# Minibinder replacements against methylated-DNA–protein-cysteine methyltransferase

The target is methylated-DNA–protein-cysteine methyltransferase.

Target sequence: MYYSTDYTSPIGKMMVASDGEAICGAWFYGQKHFPSTDFIVNDDLAIFNKATGWLDDYFKGKNPKVDFKIKAHGSQFRQKVWKILSEIPHGETMTYGEIASMISPTMSAQAVGGAVGHNPISIMVPCHRVLGSNGKLTGYAGGIDRKIALLRIEGIDFKDERM

Starting binder: RRRAFIFIAYFRVEERGRRPDRFVSYDENGRNEGGEEPAFVRVLARLLLSLIRLFLESSSSERDTVVEVLLRLPGGIVVYILIKIRAR

All structures and binding outcomes here are computational predictions, not assay results.

## Ala9→Leu

The Ala9→Leu mutant is predicted to bind the target worse than the reference, the best design so far and initially the starting binder. Ala9, on the binder's first strand, only grazes the target's Met102. The mutant has no reliable pose, so crowding by the larger leucine is only a guess.

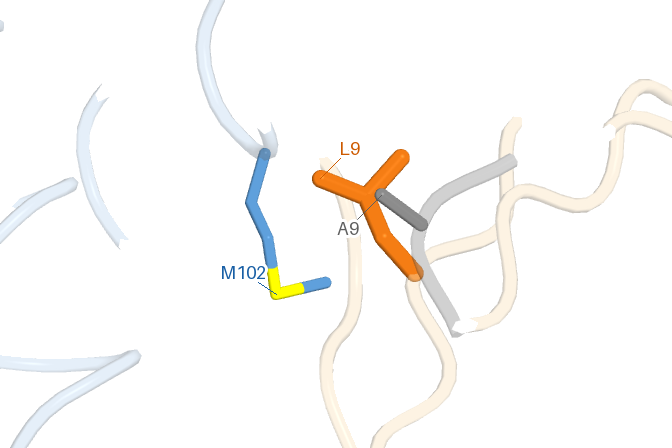
Ala9→Leu beside the target's Met102, with the old side chain gray, the new one orange and target residues blue. These views use one predicted model apiece and draw its polar contacts as dashes; the text counts only contacts that most of the models share.

## Pro20→Tyr and Lys84→Tyr

When Pro20→Tyr and Lys84→Tyr are introduced, predicted binding weakens. The backbone of binder Pro20, in a loop, hydrogen-bonds to the target's Lys80. Binder Lys84, on the fourth strand, bonds to the backbone of target Thr93 and forms a salt bridge with target Glu98, which tyrosine cannot do. The mutant's placement is uncertain, and either replacement could be responsible.

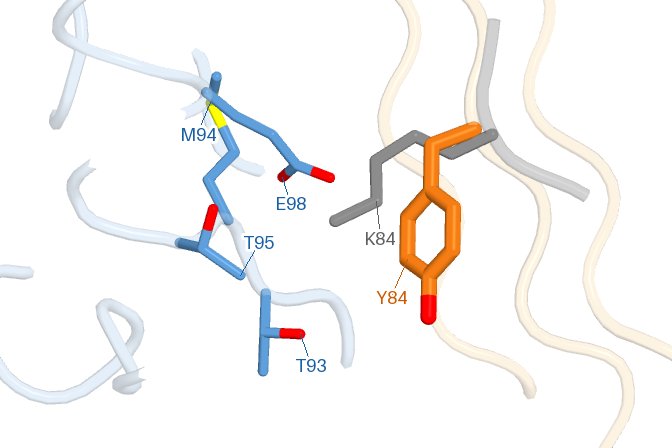
Lys84→Tyr, laid onto the earlier pose, with target Thr93, Met94, Thr95 and Glu98.

## Glu33→Asp and Arg88→Tyr

The mutant with Glu33→Asp and Arg88→Tyr shows poorer predicted binding. Both are binder loop positions: Glu33 brushes the target's Ser86 and Glu87, while Arg88 has no steady partner. These faint contacts do not explain the loss, and no dependable pose emerges.

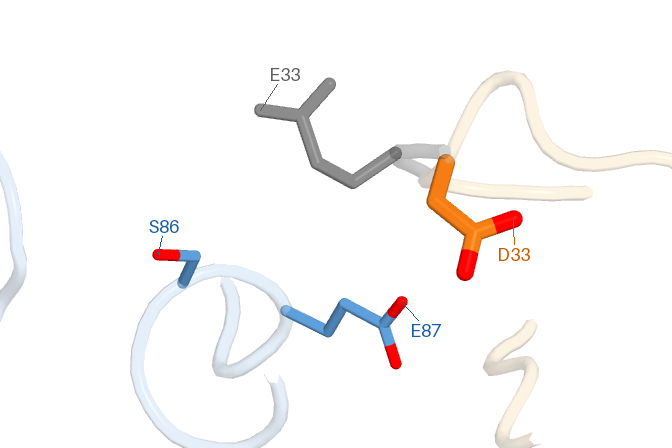
Glu33→Asp near the target's Ser86 and Glu87.

## Arg86→Tyr

With Arg86→Tyr present, the binder's hold is expected to loosen. This loop arginine forms a salt bridge with the target's Glu92 and hydrogen-bonds to the backbone of target Gly91. The mutant cannot be placed with confidence, but losing the positive charge is a plausible cause.

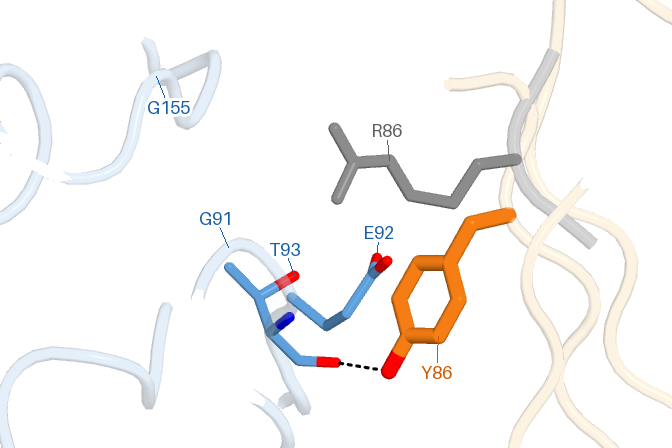
Arg86→Tyr with the target's Gly91, Glu92, Thr93 and Gly155.

## Leu82→Phe

The Leu82→Phe mutant is a worse predicted binder than the reference. Leu82, on the binder's fourth strand, rests against the target's Glu98. A rigid ring may fit this space less well than leucine, though there is no trustworthy pose to confirm it.

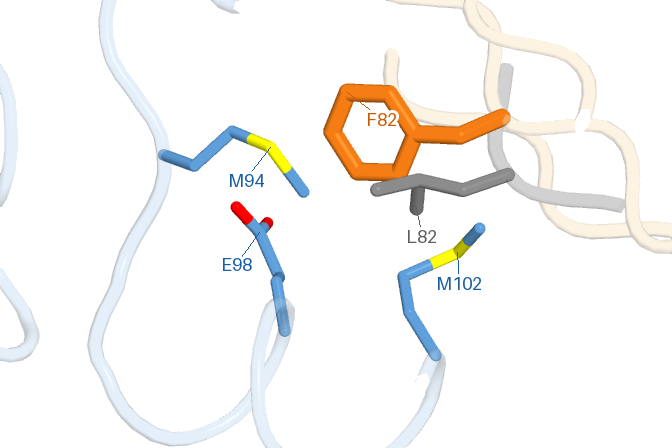
Leu82→Phe among the target's Met94, Glu98 and Met102.

## Pro20→Val

Introducing Pro20→Val weakens predicted binding and leaves the pose unresolved. Valine can in principle make the same backbone bond to the target's Lys80, so proline's contribution may be to hold the binder's loop in a suitable shape.

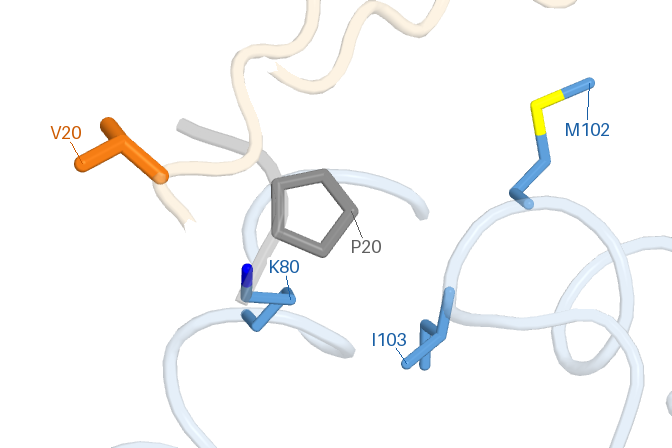
Pro20→Val, laid onto the earlier pose, with target Lys80, Met102 and Ile103.

## Tyr80→Phe

The Tyr80→Phe mutant shows essentially unchanged predicted binding. Either ring, on the binder's fourth strand, lies against the target's Met102, suggesting that the hydroxyl adds little. The reference keeps tyrosine.

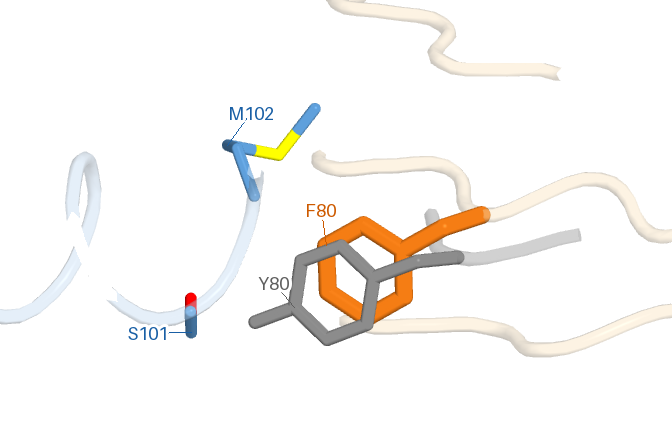
Tyr80→Phe beside the target's Ser101 and Met102.

## Phe23→Ile

With Phe23→Ile in place, the modelled hold loosens. Phe23, on the binder's second strand, covers the target's Ile84. Isoleucine is also hydrophobic but shorter and branched, so reach or shape may matter, although the mutant's pose is unreliable.

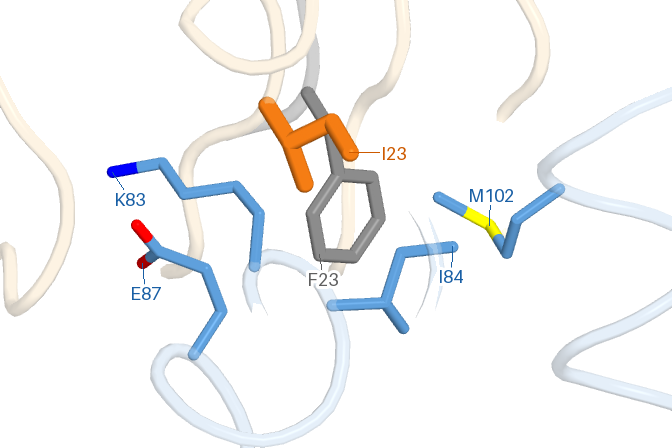
Phe23→Ile with the target's Lys83, Ile84, Glu87 and Met102.

## Asp21→Ala and Arg88→Ser

The mutant carrying Asp21→Ala and Arg88→Ser is predicted to be a worse binder, and has no settled pose. Binder loop residue Asp21 lightly touches the target's Lys83, while binder Arg88 has no lasting contact. Removing an acid near a lysine could be costly, but neither replacement is isolated.

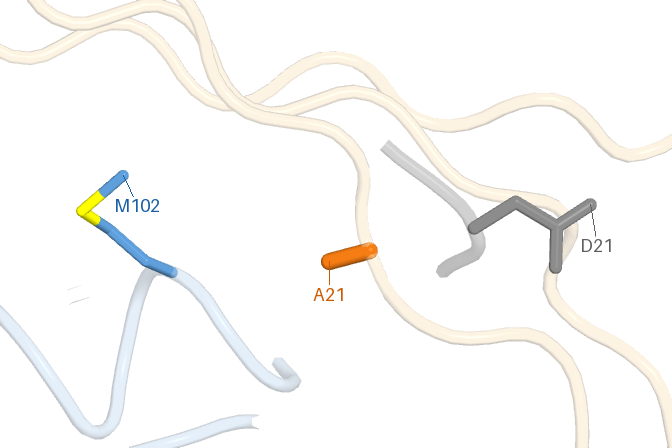
Asp21→Ala shown with the target's Met102.

## Asp21→Glu

When Asp21→Glu is introduced, predicted binding stays about the same. Glutamate preserves the negative charge that sat near the target's Lys83, which may be enough. The mutant's pose is doubtful, however, and the reference keeps aspartate.

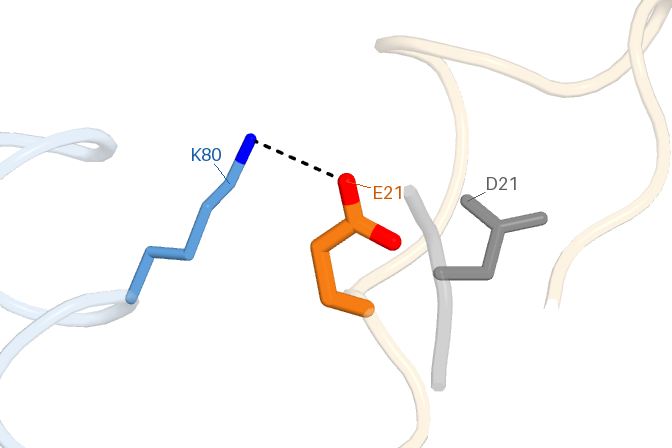
Asp21→Glu near the target's Lys80.

## Val24→Leu and Glu68→Phe

The mutant with Val24→Leu and Glu68→Phe shows far better predicted binding. On the binder's second strand, Leu24 merely skims the target's Glu87, as valine did. On the third, Glu68 scarcely reached target Ser101, whereas Phe68 packs against both Ser101 and Met102. Binder Arg19 also gains contact with target Ser104.

An aromatic ring suits a methionine surface better than a carboxylate does, but the two replacements are not tested apart, so the gain belongs to the pair. Both enter the reference.

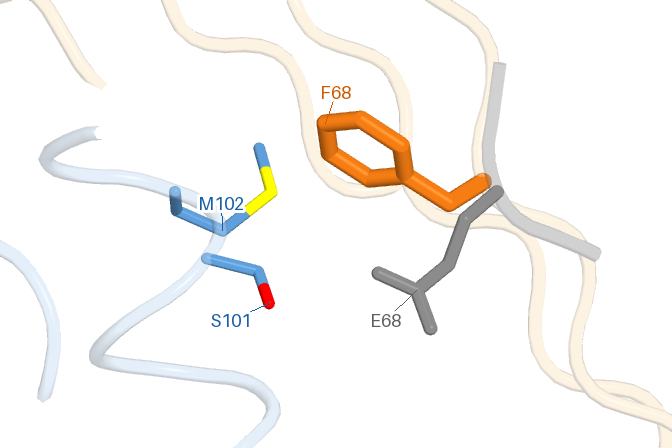
Glu68→Phe with the target's Ser101 and Met102.

## Arg86→His

With Arg86→His present, the hold is expected to loosen. Histidine still touches and hydrogen-bonds to the target's Glu92, but the salt bridge and the bond to target Gly91 disappear, as does binder Arg19's contact with target Ser104. Together with the tyrosine mutant, this suggests a need for a long, positively charged side chain.

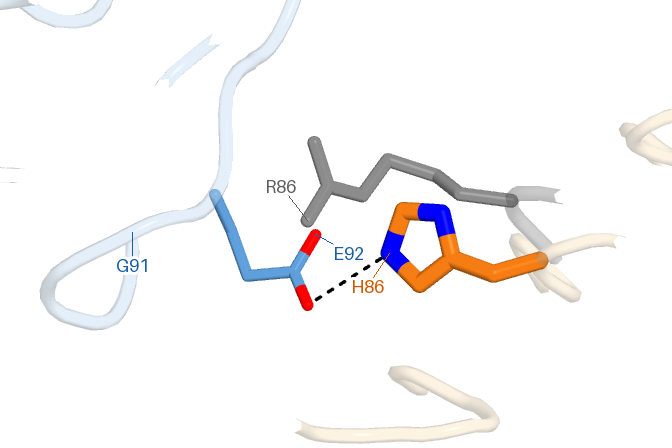
Arg86→His beside the target's Gly91 and Glu92.

## Pro20→Glu and Leu24→Glu

The mutant with Pro20→Glu and Leu24→Glu is predicted to be a far worse binder. Binder Pro20 bonded to the target's Lys80 and packed against its Ile103, whereas Glu20 only brushes target Gln79 and Lys83. Binder Glu24, like leucine, hardly meets target Glu87.

Binder Arg2 and Asp21 gain salt bridges, but binder Arg31 loses its bridge to Glu87 and binder Ser25 its packing there. A changed loop shape, repulsion from Glu87, or both may be responsible.

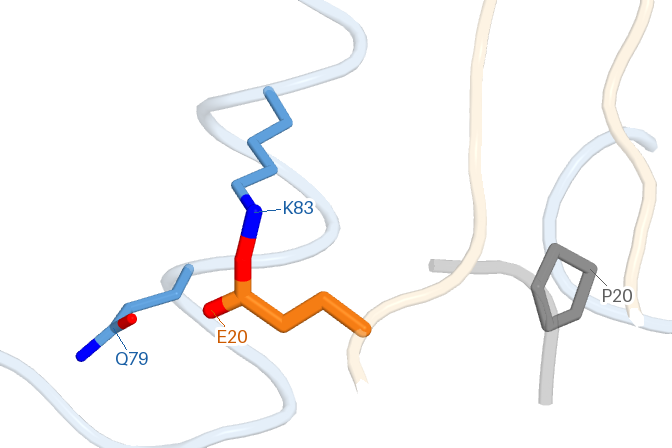
Pro20→Glu with target Gln79 and Lys83, the old binder laid onto the new pose.

## Arg3→Tyr

Introducing Arg3→Tyr weakens predicted binding. Arg3, in the binder's opening loop, grazes the target's Glu92, while tyrosine finds no steady partner. Binder Arg19 and Pro20 also lose their respective links to target Ser104 and Lys80. Even a loosely placed positive charge may help near Glu92.

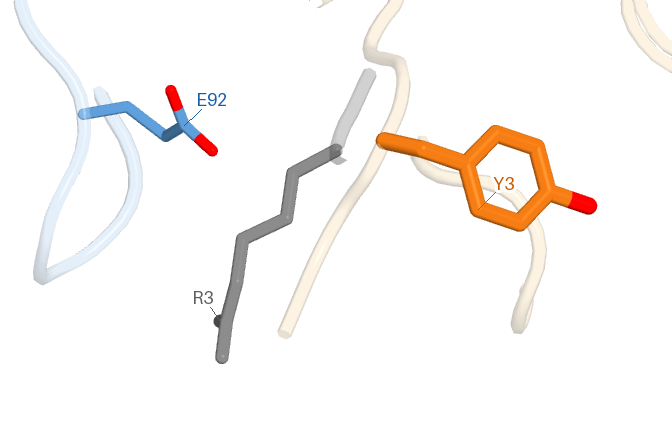
Arg3→Tyr near the target's Glu92.

## Phe7→Leu

The Phe7→Leu mutant shows better predicted binding and becomes the reference. On the binder's first strand, leucine keeps phenylalanine's contacts with the target's Glu87, Met94 and Met102 but gives up target Ile84.

The binder's loop contacts shift too. Arg16 bonds to the backbone of target Ile103, despite nearing the like-charged target Lys80, and Asp21 forms a salt bridge with that lysine, while the Arg19 and Pro20 links lapse. The smaller side chain may let the binder settle more comfortably.

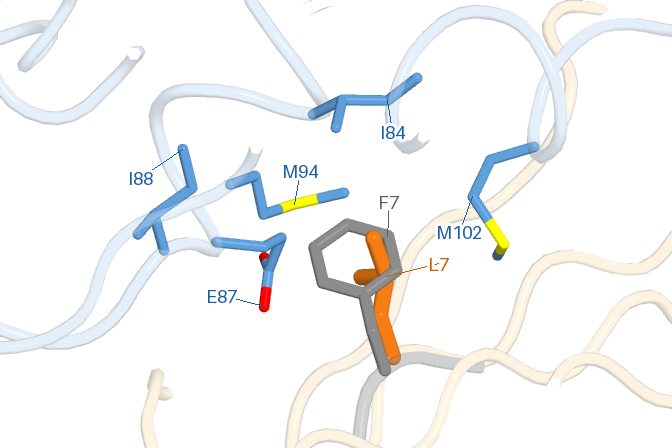
Phe7→Leu among the target's Ile84, Glu87, Ile88, Met94 and Met102.

## Glu33→Arg

With Glu33→Arg in place, the modelled hold loosens sharply and no credible pose remains. Binder Glu33 only skirts the target's Ser86 and Glu87, so its contacts leave this unexplained. Arginine might seem a natural partner for Glu87, but a nearby opposite charge does not guarantee a gain.

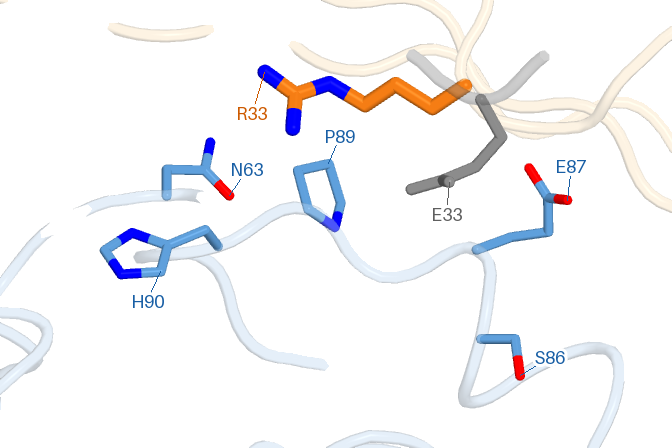
Glu33→Arg, laid onto the earlier pose, with target Asn63, Ser86, Glu87, Pro89 and His90.

## Val66→Gln and Leu82→Tyr

The mutant with Val66→Gln and Leu82→Tyr is a far worse predicted binder. Val66, on the binder's third strand, packs against the target's Glu98, which glutamine scarcely touches. Binder Tyr82 keeps leucine's contacts with target Met94, Glu98 and Met102 and adds a hydrogen bond to Glu98.

However, binder Arg16 and Ser25 lose their bonds to the backbones of target Ile103 and Glu87, respectively. As with Leu82→Phe, a ring may fit poorly, though Gln66 could also account for the loss.

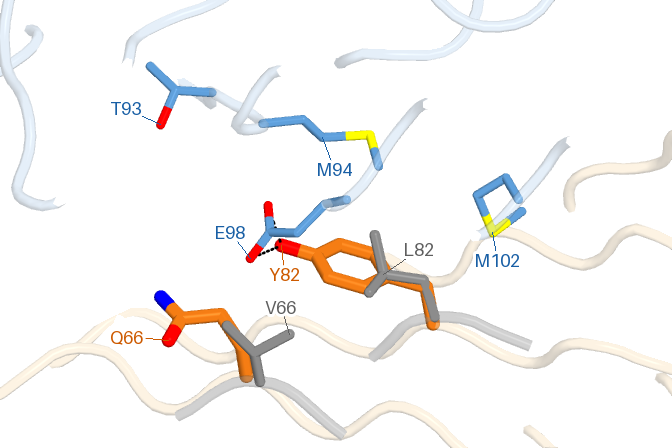
Leu82→Tyr and Val66→Gln with the target's Thr93, Met94, Glu98 and Met102.

## Phe5→Trp

When Phe5→Trp is introduced, predicted binding improves, and the mutant becomes the reference. On the binder's first strand, tryptophan retains contact with the target's Pro89, Glu92 and Met94 and also reaches its Ile88. Binder Arg2 gains packing against Pro89 and a salt bridge with Glu92, while binder Lys84 loses its packing on target Glu98. The broader ring probably covers this largely nonpolar patch more fully.

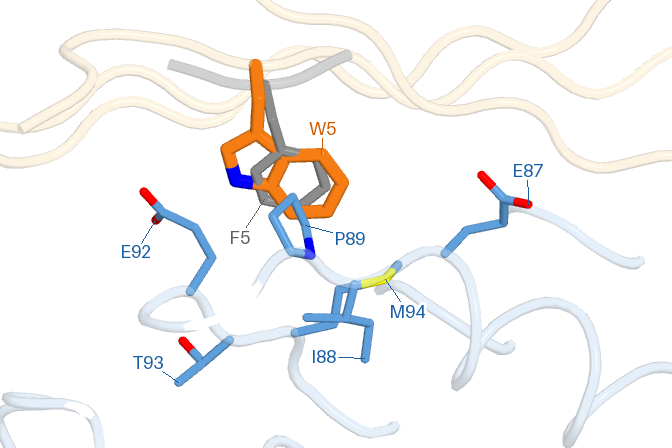
Phe5→Trp with the target's Glu87, Ile88, Pro89, Glu92, Thr93 and Met94.

## The resulting design

The best design carries Phe5→Trp, Phe7→Leu, Val24→Leu and Glu68→Phe. It is predicted to bind far better than the starting binder, with a confidently modelled interface.

Final binder: RRRAWILIAYFRVEERGRRPDRFLSYDENGRNEGGEEPAFVRVLARLLLSLIRLFLESSSSERDTVVFVLLRLPGGIVVYILIKIRAR

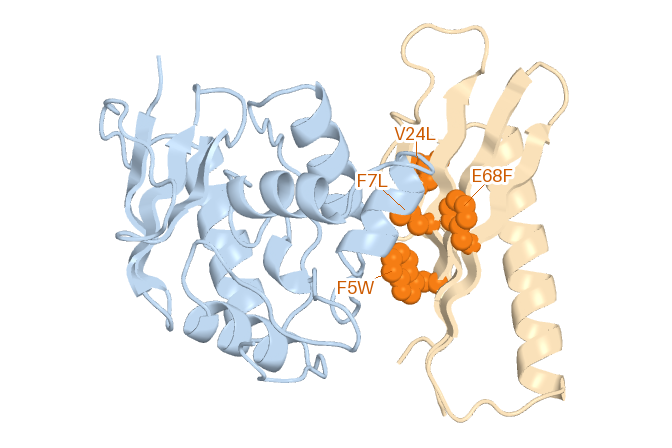
The whole final complex, with the target pale blue, the binder pale orange and side chains that differ from the start as orange spheres.

## What the predictions favor

The predictions favor a hydrophobic face matched to the target's Ile84, Ile88, Pro89, Met94 and Met102. On the binder, that means tryptophan at 5, leucine at 7 and 82, phenylalanine at 23, and either tyrosine or phenylalanine at 80. Phe68 is favored together with Leu24, and Val66 is worth retaining.

Around that face, the target's acids meet positive binder residues: Glu92 pairs with Arg2 and Arg86, Glu98 with Lys84, and Glu87 with Arg31, alongside hydrogen bonds from binder Ser25. The binder's loops fare best keeping Arg3, Pro20, Glu33 and an acid at 21, though the evidence at 21 is thin.

The predictions disfavor leucine at binder position 9, rings at 82, isoleucine at 23, arginine at 33, and tyrosine in place of Arg3 or Arg86. Histidine at 86 also falls short despite its hydrogen bond, as does the pair of glutamates at 20 and 24.